The target is a MerR family transcriptional regulator from Actinomycetes, possibly a single domain of it: MSMSRRPAIRIGELSERTGVPPRMLRYYEQQGLVQPSRADNGYREYAVGDVDRVQTVRSLVRSGMPTKLIAAVVDMQAGAAGWSDNCSATLAGQLAEELRSIEDKLSCLTLSRNTLRDYLARTGLADVLAG

The starting design is an 84-residue minibinder: SALDELGEDLFPPLDPDKLDPDELERILERFKQESPKHAALVEKFMQFVREHRDNPESVIGGGDIFLEELFAILDKEEAEEAQQ

Folding the sequences together gives this model.
């Protein structure tokens, strides 16, 4: 049994691998965004898969996504069983609003990118775009 | 550290439905006075909270970035103190 499992990792290793400070990792736990188990000595233990989860959580936090939606999005990406069967109309509405917000941001960024590209082309700096 | 492994932080959750900007500002002011070397960062966070009081979602998003920076500094200093 023990030979088929990777060892759990401690908060210090998780911090090093994700670049997220240990205090911020404890804050993520408080917010319900990551759920460590506790070892016999009471220390936090994380699965190796929590590295990817924390990286995703950090990216979504920095993008401004509401915290209560971040957990749902991360669980969907992890393929959590039964999430689609338990999705309430309220949660679905909140996800739709967030999707709309993301699409609006993408439209603004696309316009900005196109504006910059057009400016560079007009000034004869097209070689910068090729690099 | 034993706090990182065992402890719970007392910093309140940043939830739009539960956010009390006056309480957050009081917590930050106390922290600024207890940690004068971080005062500039904490004052920037407090000013951000004051400027966005009427938009809690903006406080939460911006506040988390300030918290991560502050927490990185505090964790580094705690580790350096433990080595002395």
């Amino acid at each position: 049994m023990s030979m088929s499992r990777r060892p759990a990792i401690r908060i210090g290793e998780l911090s090093e691998r994700t670049g997220v400070p240990p205090r911020m990792l404890r804050y993520y736990e408080q917010q319900g965004l990551v759920q460590p188990s506790r070892a016999d000595n009471g220390y936090r233990e994380y699965a190796v898969g929590d590295v990817d989860r924390v990286q995703t959580v950090r990216s979504l936090v920095r993008s401004g996504m509401p915290t209560k939606l971040i957990a749902a999005v991360v669980d969907m990406q992890a393929g959590a069983a039964g999430w689609s069967d338990n999705c309430s109309a309220t949660l679905a509405g909140q996800l739709a609003e967030e999707l709309r917000s993301i699409e609006d941001k993408l439209s603004c960024l696309t316009l900005s990118r196109n504006t910059l590209r057009d400016y560079l082309a007009r000034t004869g700096l097209a070689d910068v775009l090729a690099g | 550290s034993a706090l990182d492994e065992l402890g719970e932080d007392l910093f309140p959750p940043l939830d739009p439905d539960k956010l009390d900007p006056d309480e957050l500002e009081r917590i930050l002011e106390r922290f600024k006075q207890e940690s004068p070397k971080h005062a500039a960062l904490v004052e920037k966070f407090m000013q951000f909270v004051r400027e966005h009081r009427d938009n809690p979602e903006s406080v939460i998003g911006g506040g988390d970035i300030f918290l991560e920076e502050l927490f990185a500094i505090l964790d580094k200093e705690e580790a350096e103190e433990a080595q002395q």

The site is largely helical, with the target's P21, M24, Y27 and V61 lying among the arginines R23, R58 and R62. The binder covers it mainly with helix 4, helped by helix 1 and the following loop. All structures are computed, and each outcome reflects how a prediction model rates the interface, with nothing measured. Each round mutates the best design so far, the incumbent.

What does F71S do to a helix 4 phenylalanine that rests against the target's R23 and M24? The variant is inferior by the score and has no reliable pose. Serine probably leaves too much of that surface uncovered.

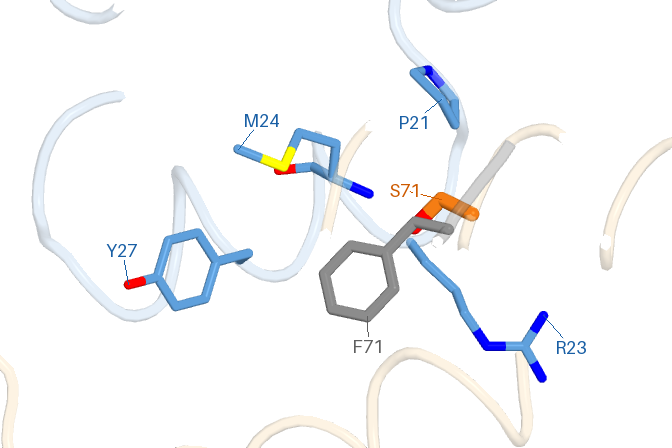
F71S overlaid on the earlier pose near target R23 and M24, with the old side chain gray, the new one orange and target residues blue. Only one of the repeated predictions is pictured each time, with dashes for its possible hydrogen bonds; only those that persist from model to model count as bonds in the text.

How does E68S fare, where the helix 4 glutamate lies against target P21 and M24 and forms salt bridges with R58 and R62? It underperforms in silico. The model cannot place it confidently, plausibly because serine lacks both reach and charge.

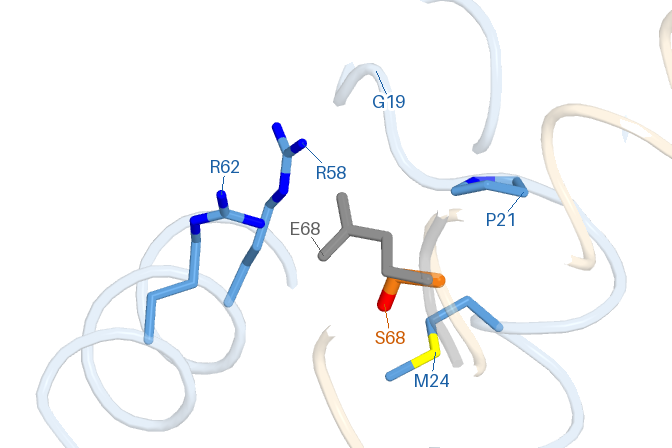
E68S overlaid on the earlier pose near target P21, M24, R58 and R62.

What about E68D, which shortens that arginine-binding side chain but keeps it acidic? This is a predicted loss, again with an uncertain pose. Charge alone appears insufficient without glutamate's extra methylene.

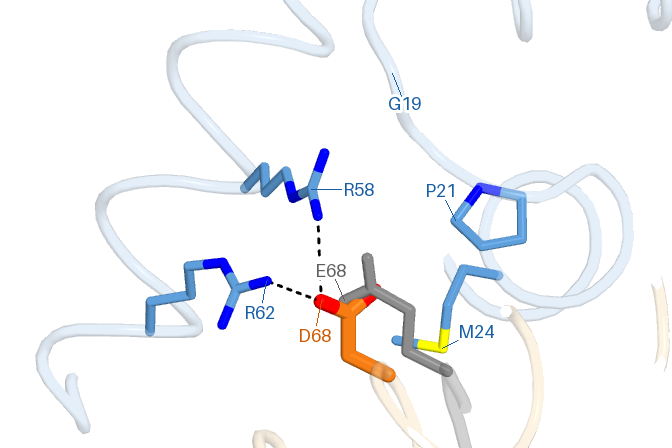
E68D near target P21, M24, R58 and R62.

Can valine stand in for the ring on target R23 and M24, as in F71V? The variant is inferior by the score, and no dependable pose emerges. Together with serine, this suggests that the position needs bulk as well as hydrophobicity.

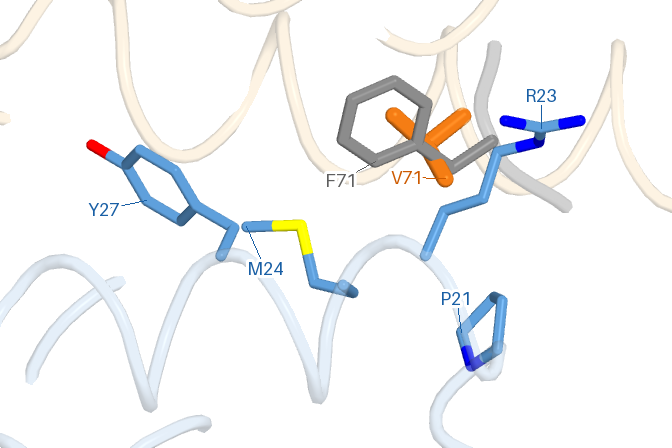
F71V near target R23, M24 and Y27.

What happens when A72I enlarges the helix 4 alanine touching target P21? It underperforms in silico and finds no convincing placement. A branched side chain may crowd the proline. The starting design remains the incumbent.

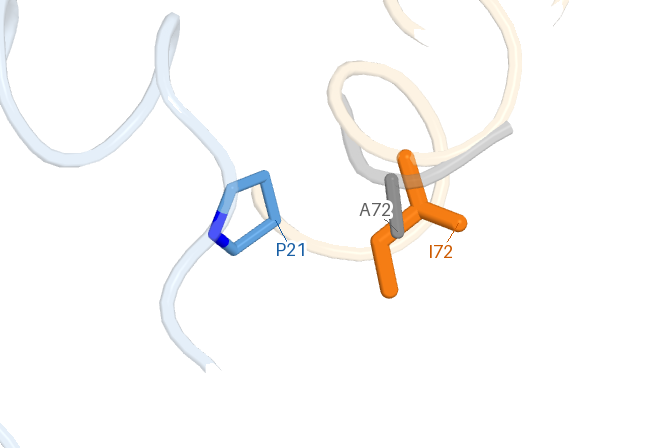
A72I beside target P21.

What comes of G61Q, at a helix 4 glycine with no consistent target contact? The result is a large predicted gain, and Q61 is carried forward. The glutamine hydrogen-bonds to the backbone of target R62, and the pose shifts. In the binder's loop, P12 and L14 gain backbone hydrogen bonds to target Y27 and Q31 respectively, while binder A72 leaves P21. The new anchor probably helps, and replacing glycine may also steady the helix.

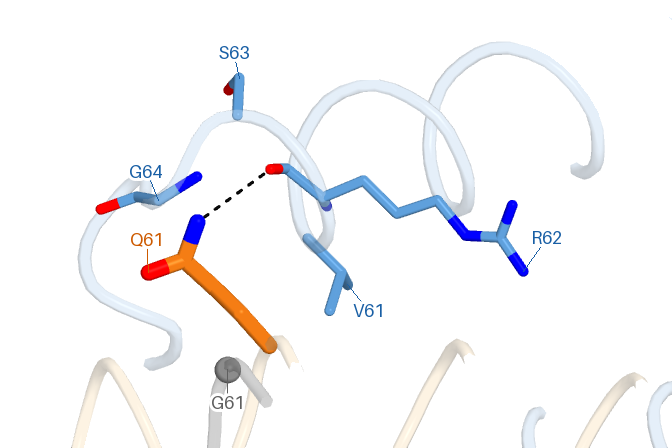
G61Q near target V61, R62, S63 and G64.

How does I65E affect a helix 4 position that leans on target R62? It is inferior by the score. Despite the nearby arginine, the glutamate makes no lasting contact, and binder E68 loses its packing on target M24. Isoleucine likely suits the hydrocarbon part of R62 better than another charge does.

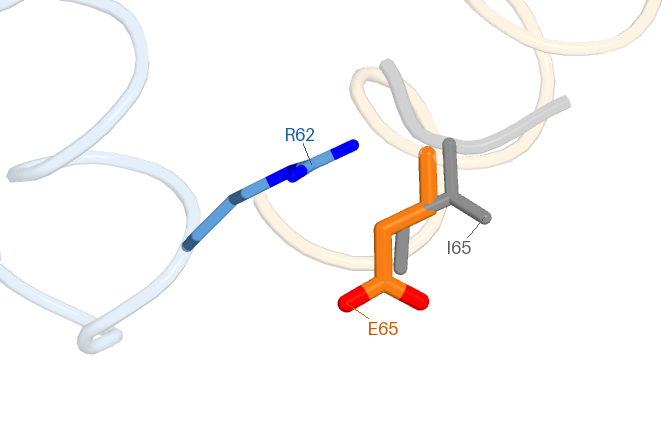
I65E beside target R62.

Does L3E matter, given that this helix 1 leucine has no stable contact with the target? It outperforms the incumbent in silico and joins Q61 in the design. The glutamate has no stable contact either, although binder L74 gains a backbone hydrogen bond to target R23. The contacts offer no clear explanation.

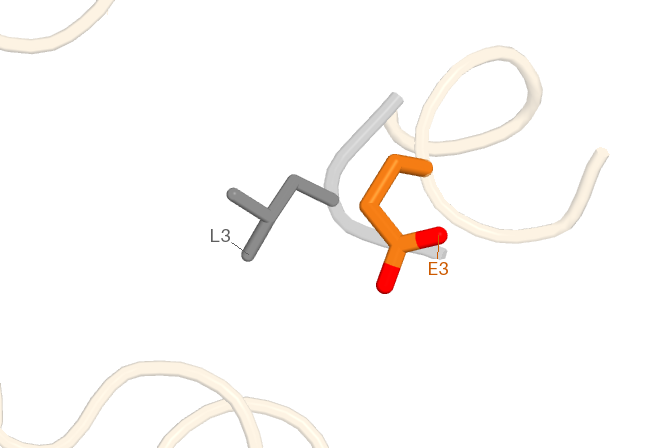
L3E, with the old binder overlaid on the new pose and no target residue close enough to draw.

What does L14D do to the loop leucine, which packs against target Q31, L33 and V61 and hydrogen-bonds through its backbone to Q31 and T67? It brings a large predicted loss. Aspartate only grazes target Q31 and K68, and binder Q61 loses its hold on R62. A short, charged group seems poorly suited to this partly nonpolar patch.

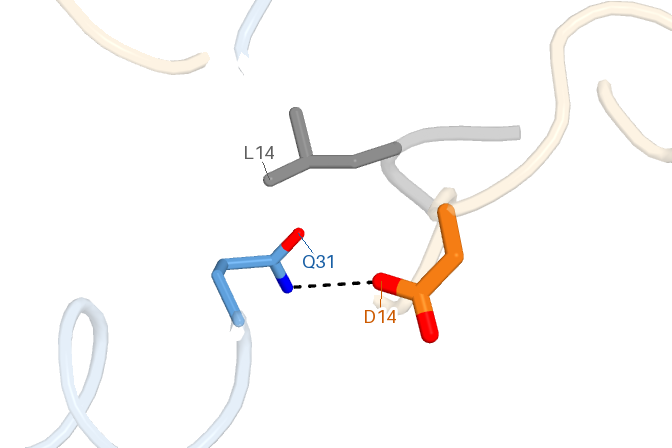
L14D near target Q31, with the old binder overlaid on the new pose.

How does Q61N compare, shortening the amide that packs on target R62 and bonds to its backbone? It underperforms in silico. Asparagine bonds to the backbone of target V61 instead and touches G64, while binder D64 loses its links to target Y28 and R62. The shorter reach may seat the helix less favorably.

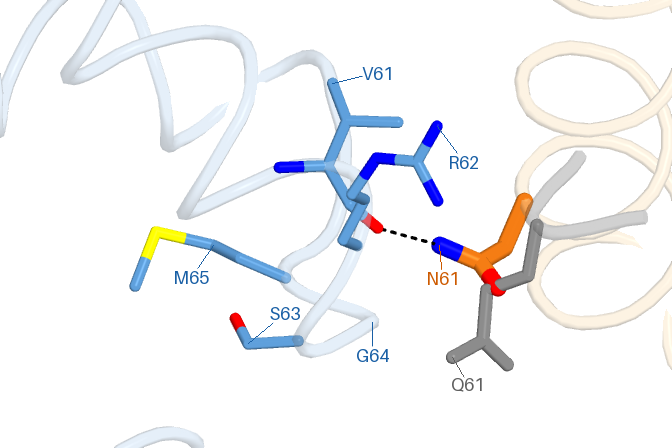
Q61N near target V61, R62 and G64.

What follows from E8I, at a loop glutamate that just brushes target Q30? The score is essentially unchanged, so E8 stays. Isoleucine settles against target R23 and R26, but binder L14 loses its packing on Q31 and L33. The contacts gained and lost may simply cancel.

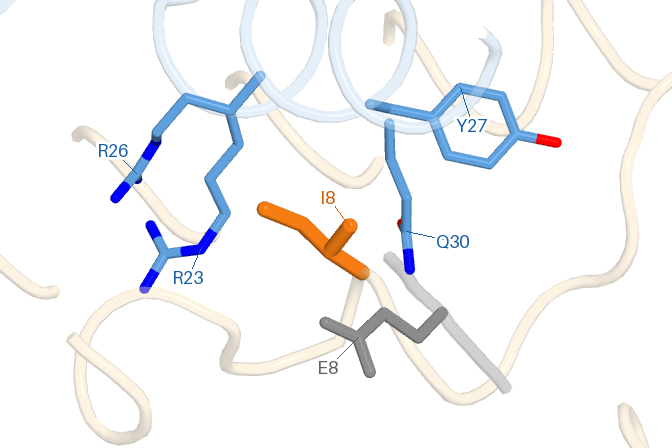
E8I near target R23, R26 and Q30, with the old binder overlaid on the new pose.

What if L14A trims the leucine on target Q31, L33 and V61 to a methyl group? The variant is far inferior by the score. Like aspartate, alanine merely skims target Q31 and K68, and the backbone hydrogen bonds disappear. Since no charge is introduced, lost bulk is the likely common cause.

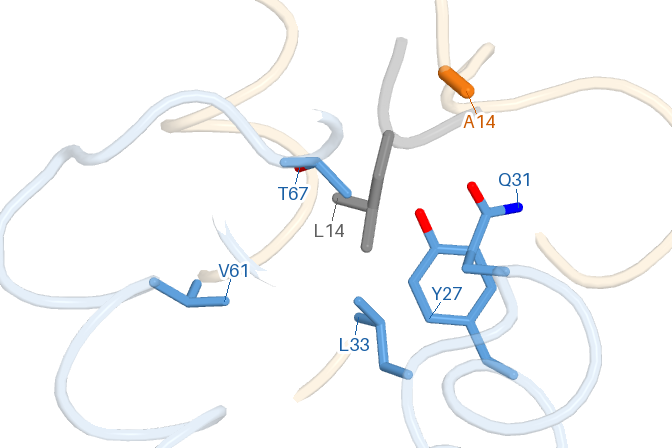
L14A near target Q31, L33, V61 and T67.

How does E68I fare in place of the glutamate that packs on target P21 and M24 and pairs with R58 and R62? It underperforms by a wide margin in silico. Isoleucine retains only the M24 contact. All the replacements tried here point to a need for length and negative charge together.

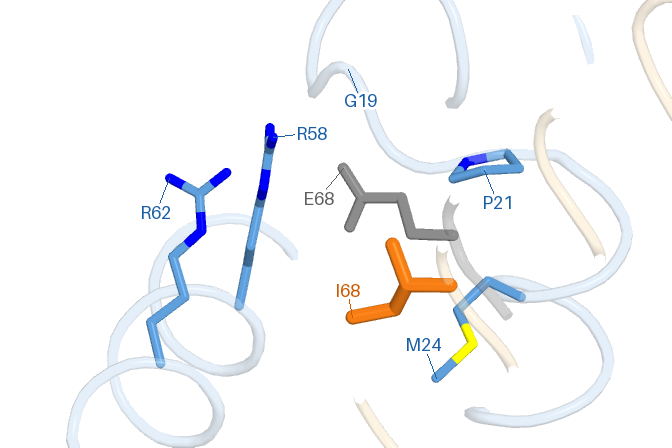
E68I near target M24, R58 and R62.

What does D64L do, removing a helix 4 aspartate that hydrogen-bonds to target Y28, touches V61 and forms a salt bridge with R62? It yields a predicted gain, and the incumbent now carries L3E+G61Q+D64L. Leucine lies against target Y27 and V61. Binder E57 picks up target P66, and binder Q61 moves its hydrogen bond to the backbone of target G64. Covering the ring and the valine apparently outweighs the polar contacts given up.

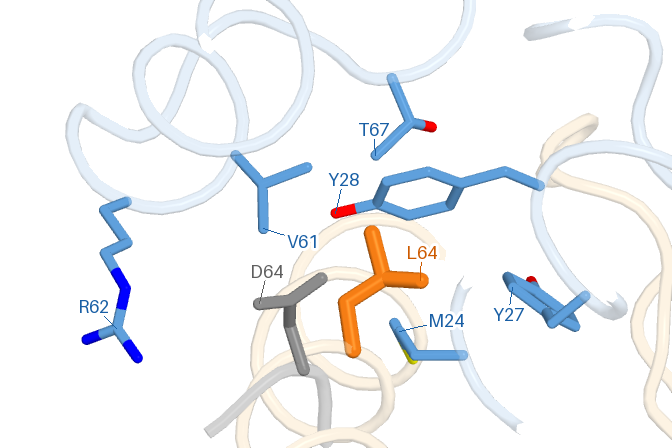
D64L near target Y27, Y28, V61 and R62.

Does L64I, a swap of isomers, make a difference against target Y27 and V61? It is inferior by the score. Isoleucine keeps V61 but misses Y27, probably because it branches closer to the backbone and projects differently.

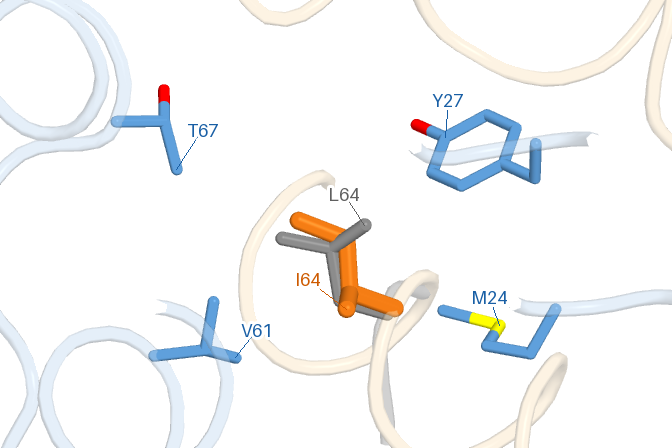
L64I near target Y27 and V61.

What does F11M change at a loop phenylalanine in glancing contact with target Y27? The prediction is level with the incumbent, and F11 stays. Methionine packs on target Y27 and Q30, and binder D4 gains a salt bridge to R23. Extra contacts at this edge seem to count for little.

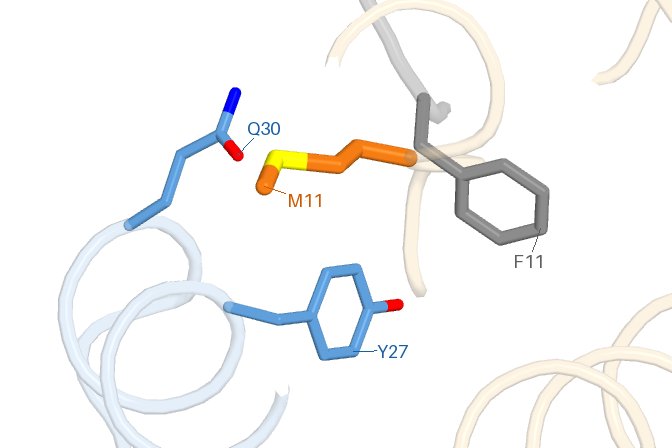
F11M near target Y27 and Q30.

How does L14M compare with the leucine, which now packs on target Q31, L33 and T67? It performs about equally in silico, and L14 is retained. Methionine preserves the backbone hydrogen bonds to Q31 and T67 and trades L33 for Y27. A sizeable nonpolar side chain appears to be what holds the loop in place.

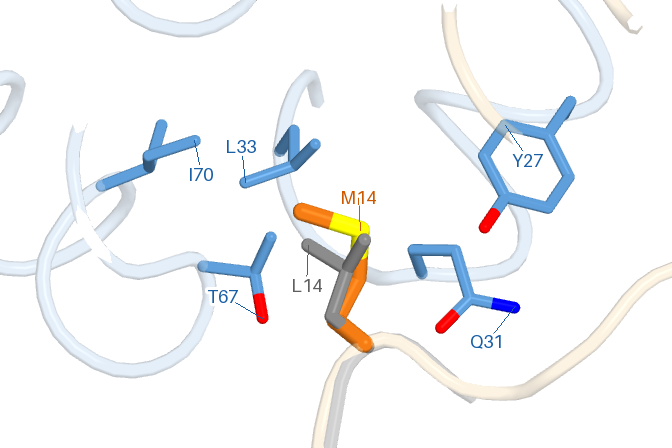
L14M near target Y27, Q31, L33 and T67.

What happens with E57L, where the helix 4 glutamate rests on target P66 and T67 and hydrogen-bonds to both the backbone and side chain of T67? The predicted loss is large. Leucine makes no persistent contact, and binder L14 loses its backbone bonds to target Q31 and T67. The carboxylate probably secures an arrangement on which the loop also depends.

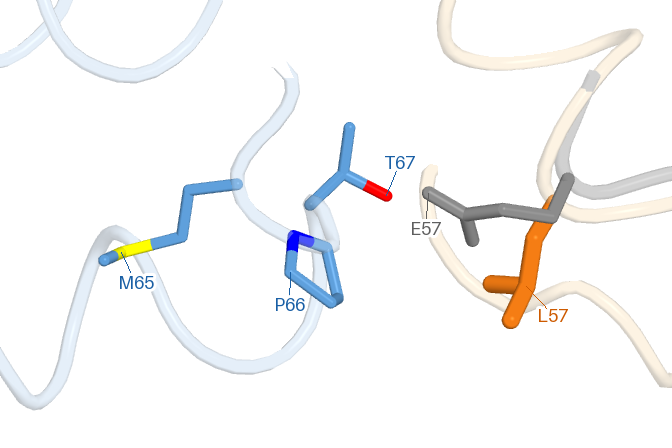
E57L near target M65, P66 and T67.

The best design overall is L3E+G61Q+D64L, which is far superior to the start by the score and has a confidently predicted interface: SAEDELGEDLFPPLDPDKLDPDELERILERFKQESPKHAALVEKFMQFVREHRDNPESVIQGGLIFLEELFAILDKEEAEEAQQ

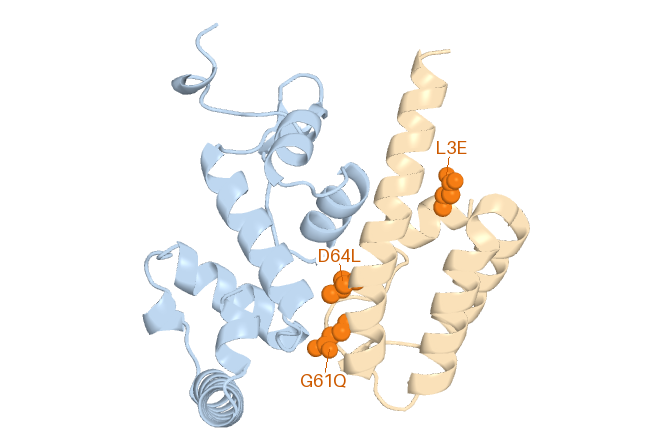
The final complex, with the target pale blue, the binder pale orange and the side chains that differ from the start as orange spheres.

Against this target, the predictions favor a helix with well-fitted nonpolar side chains and polar groups long enough to reach their partners. On the binder, that means leucine at 64 against target Y27 and V61, isoleucine at 65 against R62, a large ring at 71 over P21, R23 and M24, and a small residue at 72. They favor glutamate at 68 for target R58 and R62, glutamate at 57 for T67, and glutamine at 61 for the backbone around R62 to G64. The binder's loop needs leucine or methionine at 14 to stay bonded to target Q31 and T67. Binder L67 on target M24 and Y27, and D75 and E78 on R23, also contribute contacts but are untested. Glutamate at 3 is preferred for unclear reasons.

The predictions argue against shrinking binder positions 14, 61, 68 or 71, putting isoleucine at 64 or 72, charging 65, or replacing the acids at 57 and 68 with hydrocarbon. New packing at 8 or 11 brings no predicted advantage.